The target is an aminoacyl-tRNA deacylase from Nocardioidaceae, or possibly one domain of it. Its site combines strand residues with nearby loops and helices, and includes hydrophobic side chains, prolines and several arginines.

Target sequence: MNRVLQTLDAAGESYRVHTHPPIRGEADLHLTGLDWTTSVKTLAFGLPDGTVALVGVPGPSRVQYGAVARALGVSRSQLRPASADAVAALGMQPGGVSPVCADPGVVVLLDSSVPGMGSVYCGGGDPETTIELDAAALLRIAARPATADVIG

Starting design, a 93-residue minibinder: MVSREELERLKELYERVIEMWRRGVEVRDMSEELRSIVEEFFRLFDRLDGGRPEHLRRLLEEAFRSGDRDEFEDFLYSLFEYYQYFAEEYGLR

Structure prediction before any mutation:
């Protein structure tokens, strides 16, 4: 069982697992057969202090990177994609970055609209796995939850 | 077939694009040289990935058309995601 699923089970949150062909990026989303208009896409950033930030926004939305930087207390130039090693340390693979994370070294920052989206799809830790859960659970699971207006 | 040399060249181009962006180059002020580097990256990436770069090309074209800094950062983040996936697949780390 991958670490994302272990986190969900340990938190006692209800969820569904969807298995599909590998997702390598946004162009592959059609391979899931899922309605991505109700998804939370997740970007992983490494911050100067070694903190990882997992930033969740509605799948159709456009990220405002300046707003993300302000919410995290850094400059735009300090927002760097998390390294492959940092993502792997969370038990995640490319194509499977997830907002489901209870690691105390990780900030889970959600756009303010996300908690009210109801049932959503999000990354499941590897490129073949998608999680369906109540978006509000993402804040309950996170050790360091945050919300801000980060979409345009 | 993808050679080690070609994968290393792709890595170098990716890192140059990221470094130029970190220096604060505005999309509307991007030099012809920056455009050349990005177009060369697309040419190599398209050959390696067999057409998947069309999504990335569209993101870049939209960012140039709009001059929108957040659209260019979406392109850069998407480029990073594709690069990381291929680097793991081809053992380029």
């Amino acid at each position: 069982m991958n670490r994302v699923l272990q986190t969900l089970d340990a938190a006692g949150e209800s969820y569904r697992v969807h298995t599909h062909p590998p997702i390598r990026g946004e162009a592959d989303l059609h391979l899931t057969g899922l309605d991505w208009t109700t998804s939370v896409k997740t970007l992983a950033f490494g911050l100067p202090d070694g903190t990882v930030a997992l930033v969740g926004v509605p799948g159709p939305s456009r990220v405002q990177y300046g707003a993300v930087a302000r919410a995290l207390g850094v400059s735009r130039s300090q927002l760097r994609p998390a390294s492959a090693d940092a993502v792997a340390a969370l038990g995640m693979q490319p194509g499977g970055v997830s907002p489901v994370c209870a690691d105390p070294g990780v900030v889970v920052l959600l756009d303010s609209s996300v908690p009210g989206m109801g049932s959503v799809y999000c990354g499941g830790g590897d490129p073949e796995t998608t999680i369906e859960l109540d978006a509000a659970a993402l804040l309950r699971i996170a050790a360091r939850p945050a919300t801000a207006d980060v979409i345009g | 077939m993808v050679s080690r040399e070609e994968l290393e060249r792709l890595k170098e181009l990716y890192e140059r694009v990221i470094e130029m962006w970190r220096r604060g180059v505005e999309v509307r002020d991007m030099s012809e040289e920056l455009r050349s580097i990005v177009e060369e990256f697309f040419r190599l990436f398209d050959r390696l990935d067999g057409g998947r770069p069309e999504h990335l090309r569209r993101l870049l074209e939209e960012a140039f058309r709009s001059g929108d800094r957040d659209e260019f950062e979406d392109f850069l983040y998407s480029l990073f995601e594709y690069y990381q996936y291929f680097a793991e697949e081809y053992g380029l780390r």

All structures and effects described here were computed, with binding judged at the modelled interface, and nothing was measured. Each step mutated the parent sequence, meaning the best design up to then.

The first step was F86D, in the binder's fourth helix, where Phe86 only grazed the target's Arg24. The predicted interaction suffered badly, and the variant had no reliable placement on the target. An acid near arginine looks reasonable, so the contacts don't explain this. Perhaps the ring supported the binder's own fold.

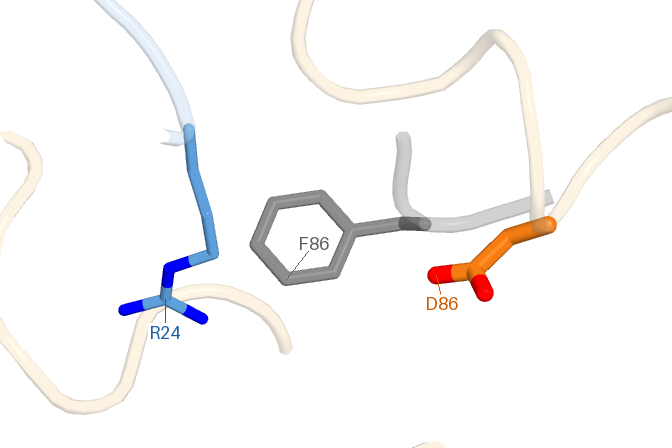
F86D laid onto the parent's pose near the target's Arg24, with the old side chain gray, the new one orange and target residues blue. Only one of the repeated predictions is pictured each time, with dashes for its possible hydrogen bonds; a bond that most other predictions lack is treated as absent in the text.

H55Y changed a third-helix histidine that rested against the target's Ala27. With tyrosine swapped in, the binder was predicted to bind much like the parent. Tyr55 lay against the same alanine, while the binder's Asp74 stopped packing on the target's Tyr65. The larger ring apparently found nothing more to grip.

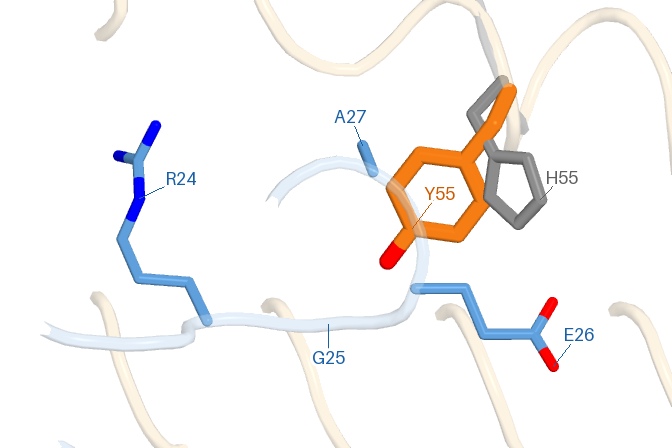
H55Y with target residues Arg24 through Ala27.

Next came R52L, D68Y, E73R and F86E together. Loop residues Arg52 and Asp68 had no stable contacts, and Phe86 was at the fringe, but Glu73 lay against the target's Tyr65 and paired with its Arg76. The computed verdict was greatly reduced binding, with no dependable pose. Arg73 could have repelled the target's Arg76, and position 86 was again acidic, but neither can be singled out.

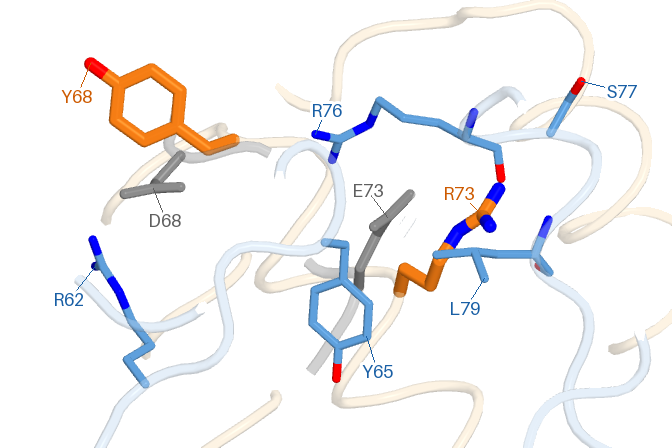
E73R and D68Y laid onto the parent's pose near the target's Arg62, Tyr65 and Arg76.

D68M and F86Y revisited the contact-free Asp68 and the Phe86 beside the target's Arg24. The modelled interaction was essentially unaffected. Met68 stayed clear of the target, while Tyr86 packed against Arg24 and hydrogen-bonded to it. Tolerating tyrosine fits the idea that position 86 prefers a ring, though the extra bond brought no evident gain.

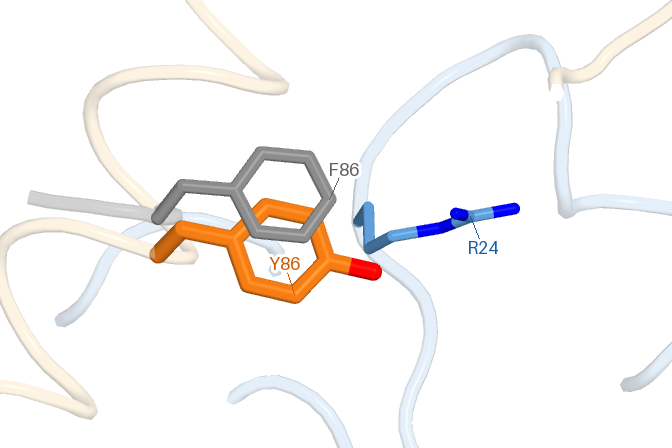
F86Y beside the target's Arg24.

E88R reversed a charge late in the fourth helix, where Glu88 leaned on the target's Pro94. The result was a stronger predicted binder, which became the parent sequence. Arg88 kept the proline contact and also packed on and hydrogen-bonded to the target's Gln93, probably thanks to its longer reach. Elsewhere, the binder's Phe80 picked up the target's Ala82.

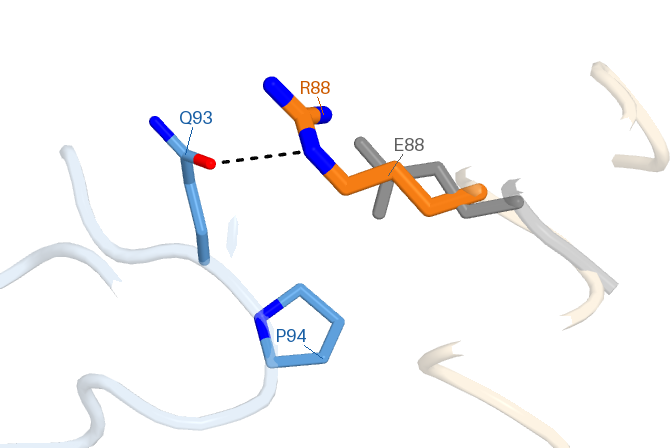
E88R with the target's Gln93 and Pro94.

The next step combined R69T, E81L, Y82F and Y85K, all in the fourth helix. Arg69 had lain against the target's Arg76 despite their like charges, Glu81 and Tyr82 had skimmed the region around its Arg24, and Tyr85 had packed on its Arg24, Pro94 and Pro127. Predicted binding fell sharply, and no trustworthy pose emerged. Losing Tyr85's broad ring may have contributed, but the mutations can't be separated.

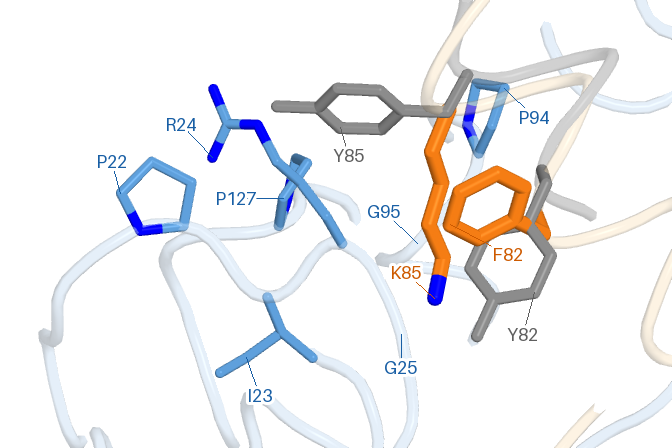
Y85K and Y82F with target residues including Arg24, Pro94 and Pro127.

E81L and Y82F were then tried with R52Y and Q84N. In this parent, Arg52 packed near the target's Arg24 and formed a salt bridge with its Asp28, while Gln84 touched its Ala84 and Pro94. The modelled interaction suffered. Tyr52 lay on Arg24, Gly25 and Ala27 without the salt bridge, and Asn84 kept only Pro94. Leu81 just brushed Arg24, and Phe82 had no lasting contact. The lost charge pair is one plausible cause.

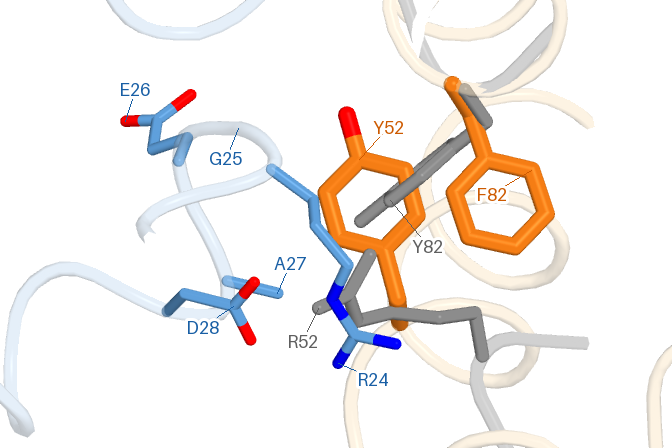
R52Y and Y82F with target residues Arg24 through Asp28.

V17A, V25I, D49N and R69L followed. Neither valine had a stable target contact, Asp49 in the second helix paired with the target's Arg24, and Arg69 sat against its Arg76. These swaps gave a weaker predicted binder. Positions 17 and 25 stayed out of contact, Asn49 lost the salt bridge, and Leu69 still packed on Arg76. Any relief from charge repulsion was apparently outweighed, perhaps by that lost bridge or by poorer internal packing around Ala17.

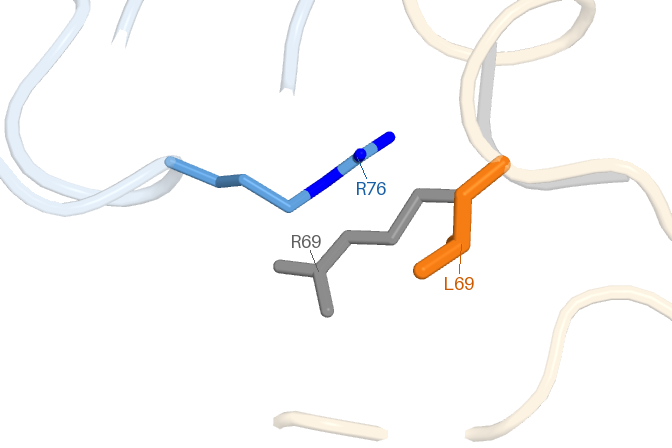
R69L beside the target's Arg76.

Another step joined Y85K to the first-helix mutations I18L, W21F and R22Y. Ile18 had grazed the target's Arg80, Trp21 had rested on its Pro81, Arg22 had crowded its Arg80, and Tyr85 had spanned Arg24 and the prolines nearby. The computed verdict was reduced binding. Tyr22 packed on the target's Ser77 and Arg80 and bonded to its Leu79 backbone. However, Leu18 and Phe21 lost touch, Lys85 kept only Arg24, and the binder's Phe80 left Ala82. The lost packing probably outweighed the additions.

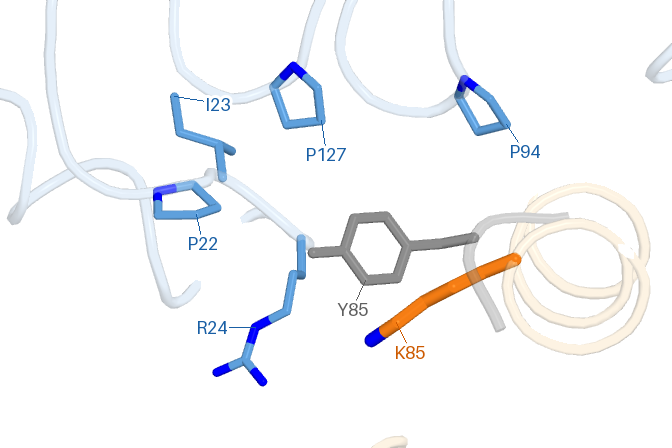
Y85K with target residues including Arg24, Pro94 and Pro127.

D70N, E73F, F80N and Q84S reworked the face of the fourth helix. Asp70 and Glu73 had both touched the target's Tyr65 and paired with its Arg76, with Asp70 also bonding to the Tyr65 backbone. Phe80 had covered the target's Pro81 and Ala82, and Gln84 its Ala84 and Pro94. The predicted interaction benefited, and all four mutations were carried forward.

Phe73 settled among the target's Phe45, Tyr65, Leu79, Arg80 and Pro81. Asn70 bonded to the backbone of Val63 and Tyr65, Asn80 bonded to that of Ala82 while staying on Pro81, and Ser84 kept Pro94. In the first helix, Glu15 paired with the target's Arg80 and Trp21 bonded to its Leu79 backbone. A ring filling a largely hydrophobic patch is an appealing explanation for a gain despite lost salt bridges, although E73F was never tested alone.

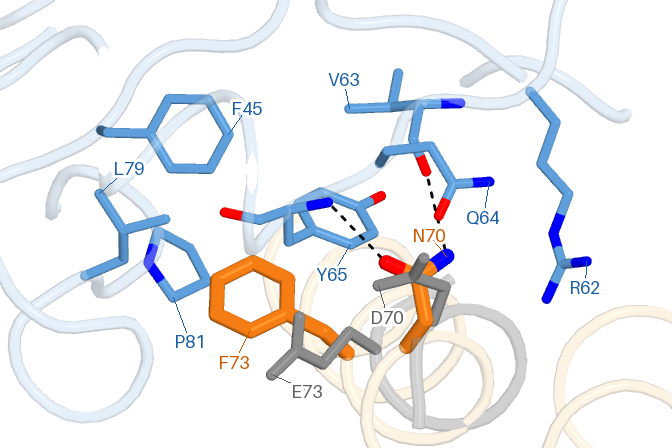
D70N and E73F with target residues including Phe45, Val63, Tyr65, Leu79 and Pro81.

E71R replaced a fourth-helix glutamate that formed a salt bridge with the target's Arg62. The variant was expected to bind about as well as the parent. Arg71 packed on Arg62 despite their charges, and the binder's Glu62 took up a salt bridge with that arginine, which may have compensated. The binder's Asn70 also shifted its hydrogen bonds, and its Asp74 and Tyr77 lost some packing.

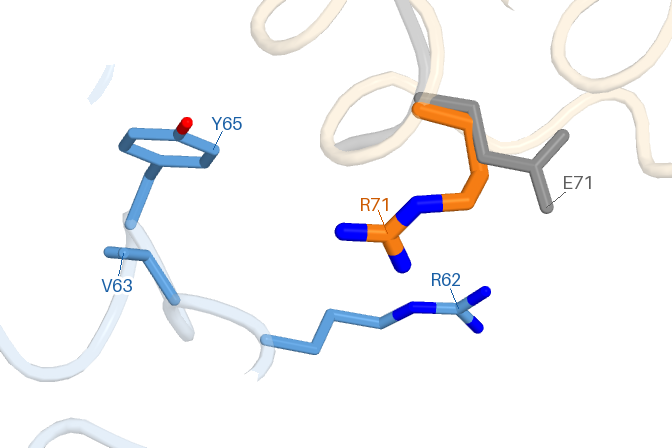
E71R with the target's Arg62, Val63 and Tyr65.

W21H and V25I came next. Trp21 now lay on the target's Arg76 and Ser77 and bonded to its Leu79 backbone, while loop residue Val25 had no stable contact. The computed verdict was improved binding, and this variant became the parent sequence. His21 bonded to the backbone of both Arg76 and Leu79, and the binder's Phe73 gained packing on Arg76, though its Glu15 lost the Arg80 bridge. The smaller polar ring may fit this backbone edge better. Ile25 stayed away from the target, but an indirect effect is possible.

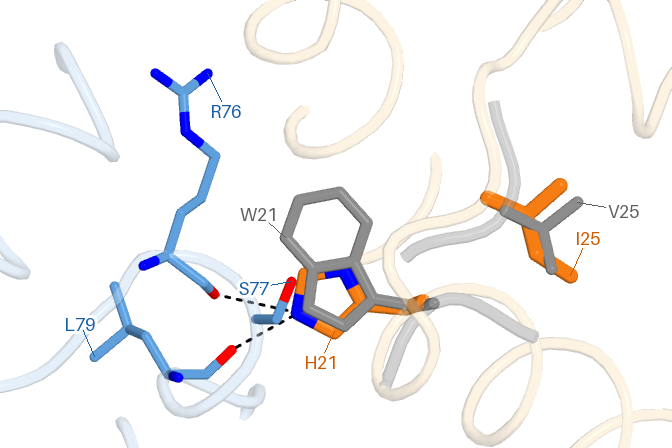
W21H and V25I with the target's Arg76, Ser77 and Leu79.

E71D shortened the acid paired with the target's Arg62. The predicted interaction was largely unaffected. Asp71 kept that bridge, while one between the binder's Arg93 and the target's Asp85 disappeared. Together with E71R, this suggests that position 71 is undemanding.

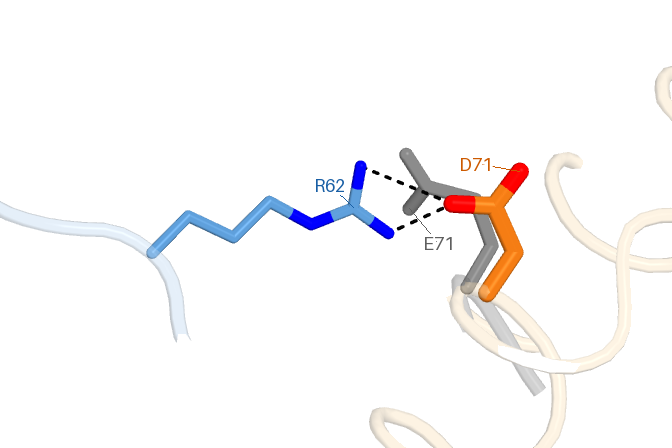
E71D beside the target's Arg62.

D49N was then paired with the reversion N70D. Asp49 had bridged to the target's Arg24, and Asn70 had bonded to the backbone of its Val63 and Tyr65. Modelled binding stayed close to the parent's. Asn49 lost contact, while Asp70 kept the Tyr65 bond, gave up Val63 and regained the Arg76 salt bridge. Unless the two effects cancelled, neither the bridge from position 49 nor the amide at 70 was essential.

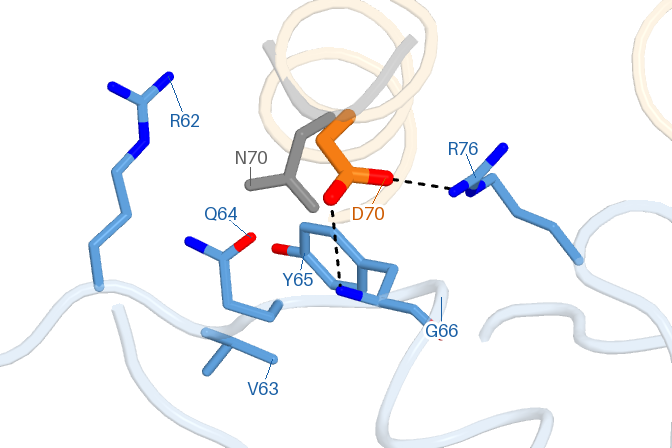
N70D with target residues including Val63, Tyr65 and Arg76.

G24D added a side chain to a binder loop where Gly24 only skimmed the target's Ser77. The computed verdict was much the same binding. Asp24 packed on Ser77 and paired with Arg76, while the binder's Arg69 moved closer to that like charge. An exposed salt bridge may barely repay the cost of shedding water.

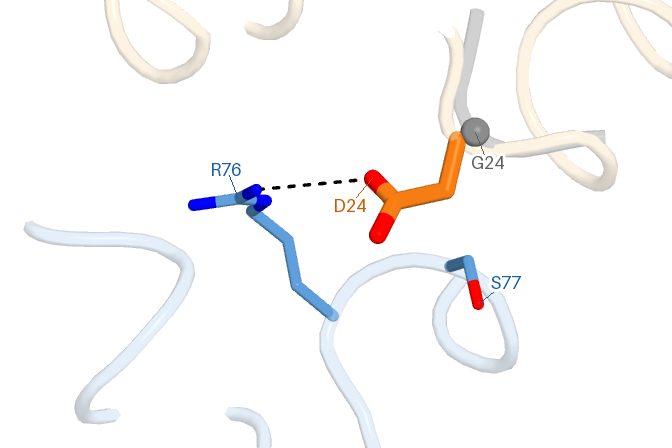
G24D with the target's Arg76 and Ser77.

The best design overall came from the W21H and V25I step and also carried D70N, E73F, F80N, Q84S and E88R. It was predicted to bind far better than the start, with a confidently modelled interface.

Final sequence: MVSREELERLKELYERVIEMHRRGIEVRDMSEELRSIVEEFFRLFDRLDGGRPEHLRRLLEEAFRSGDRNEFFDFLYSLNEYYSYFAREYGLR

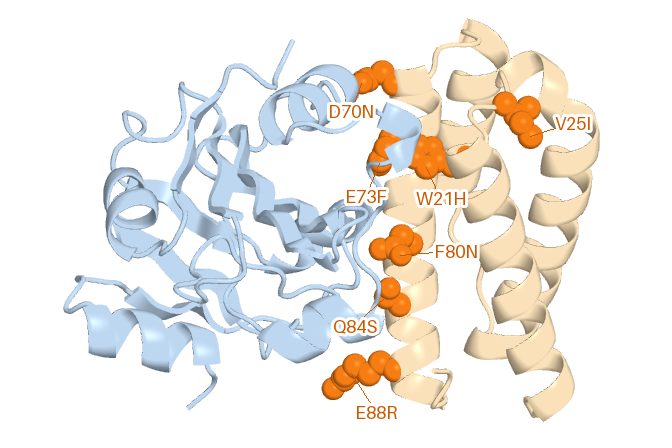
The final complex, with the target pale blue, the binder pale orange and side chains that differ from the start as orange spheres.

For this target, the predictions favor an interface carried by the binder's fourth helix, with aromatic rings at its center. Phe73 covers the patch around the target's Phe45, Tyr65, Leu79 and Pro81. Tyr77, never mutated, lies on the target's Leu43, Phe45 and Pro81 and bonds to its Ala44 backbone. Around these, the models favor polar side chains that reach target backbone: histidine at 21, asparagine at 80, and asparagine or aspartate at 70. Most of these arrived in groups, so their individual shares are uncertain. The clearest single gain was arginine at 88, reaching the target's Gln93 and Pro94.

The predictions argue for keeping an aromatic ring at 86 and avoiding acids there. More tentatively, they disfavor lysine at 85, arginine at 73 and the E81L and Y82F pair, all seen only in combinations. Positions 24, 55 and 71 tolerated the changes tried, and adding or swapping salt bridges to the target's arginines made little predicted difference.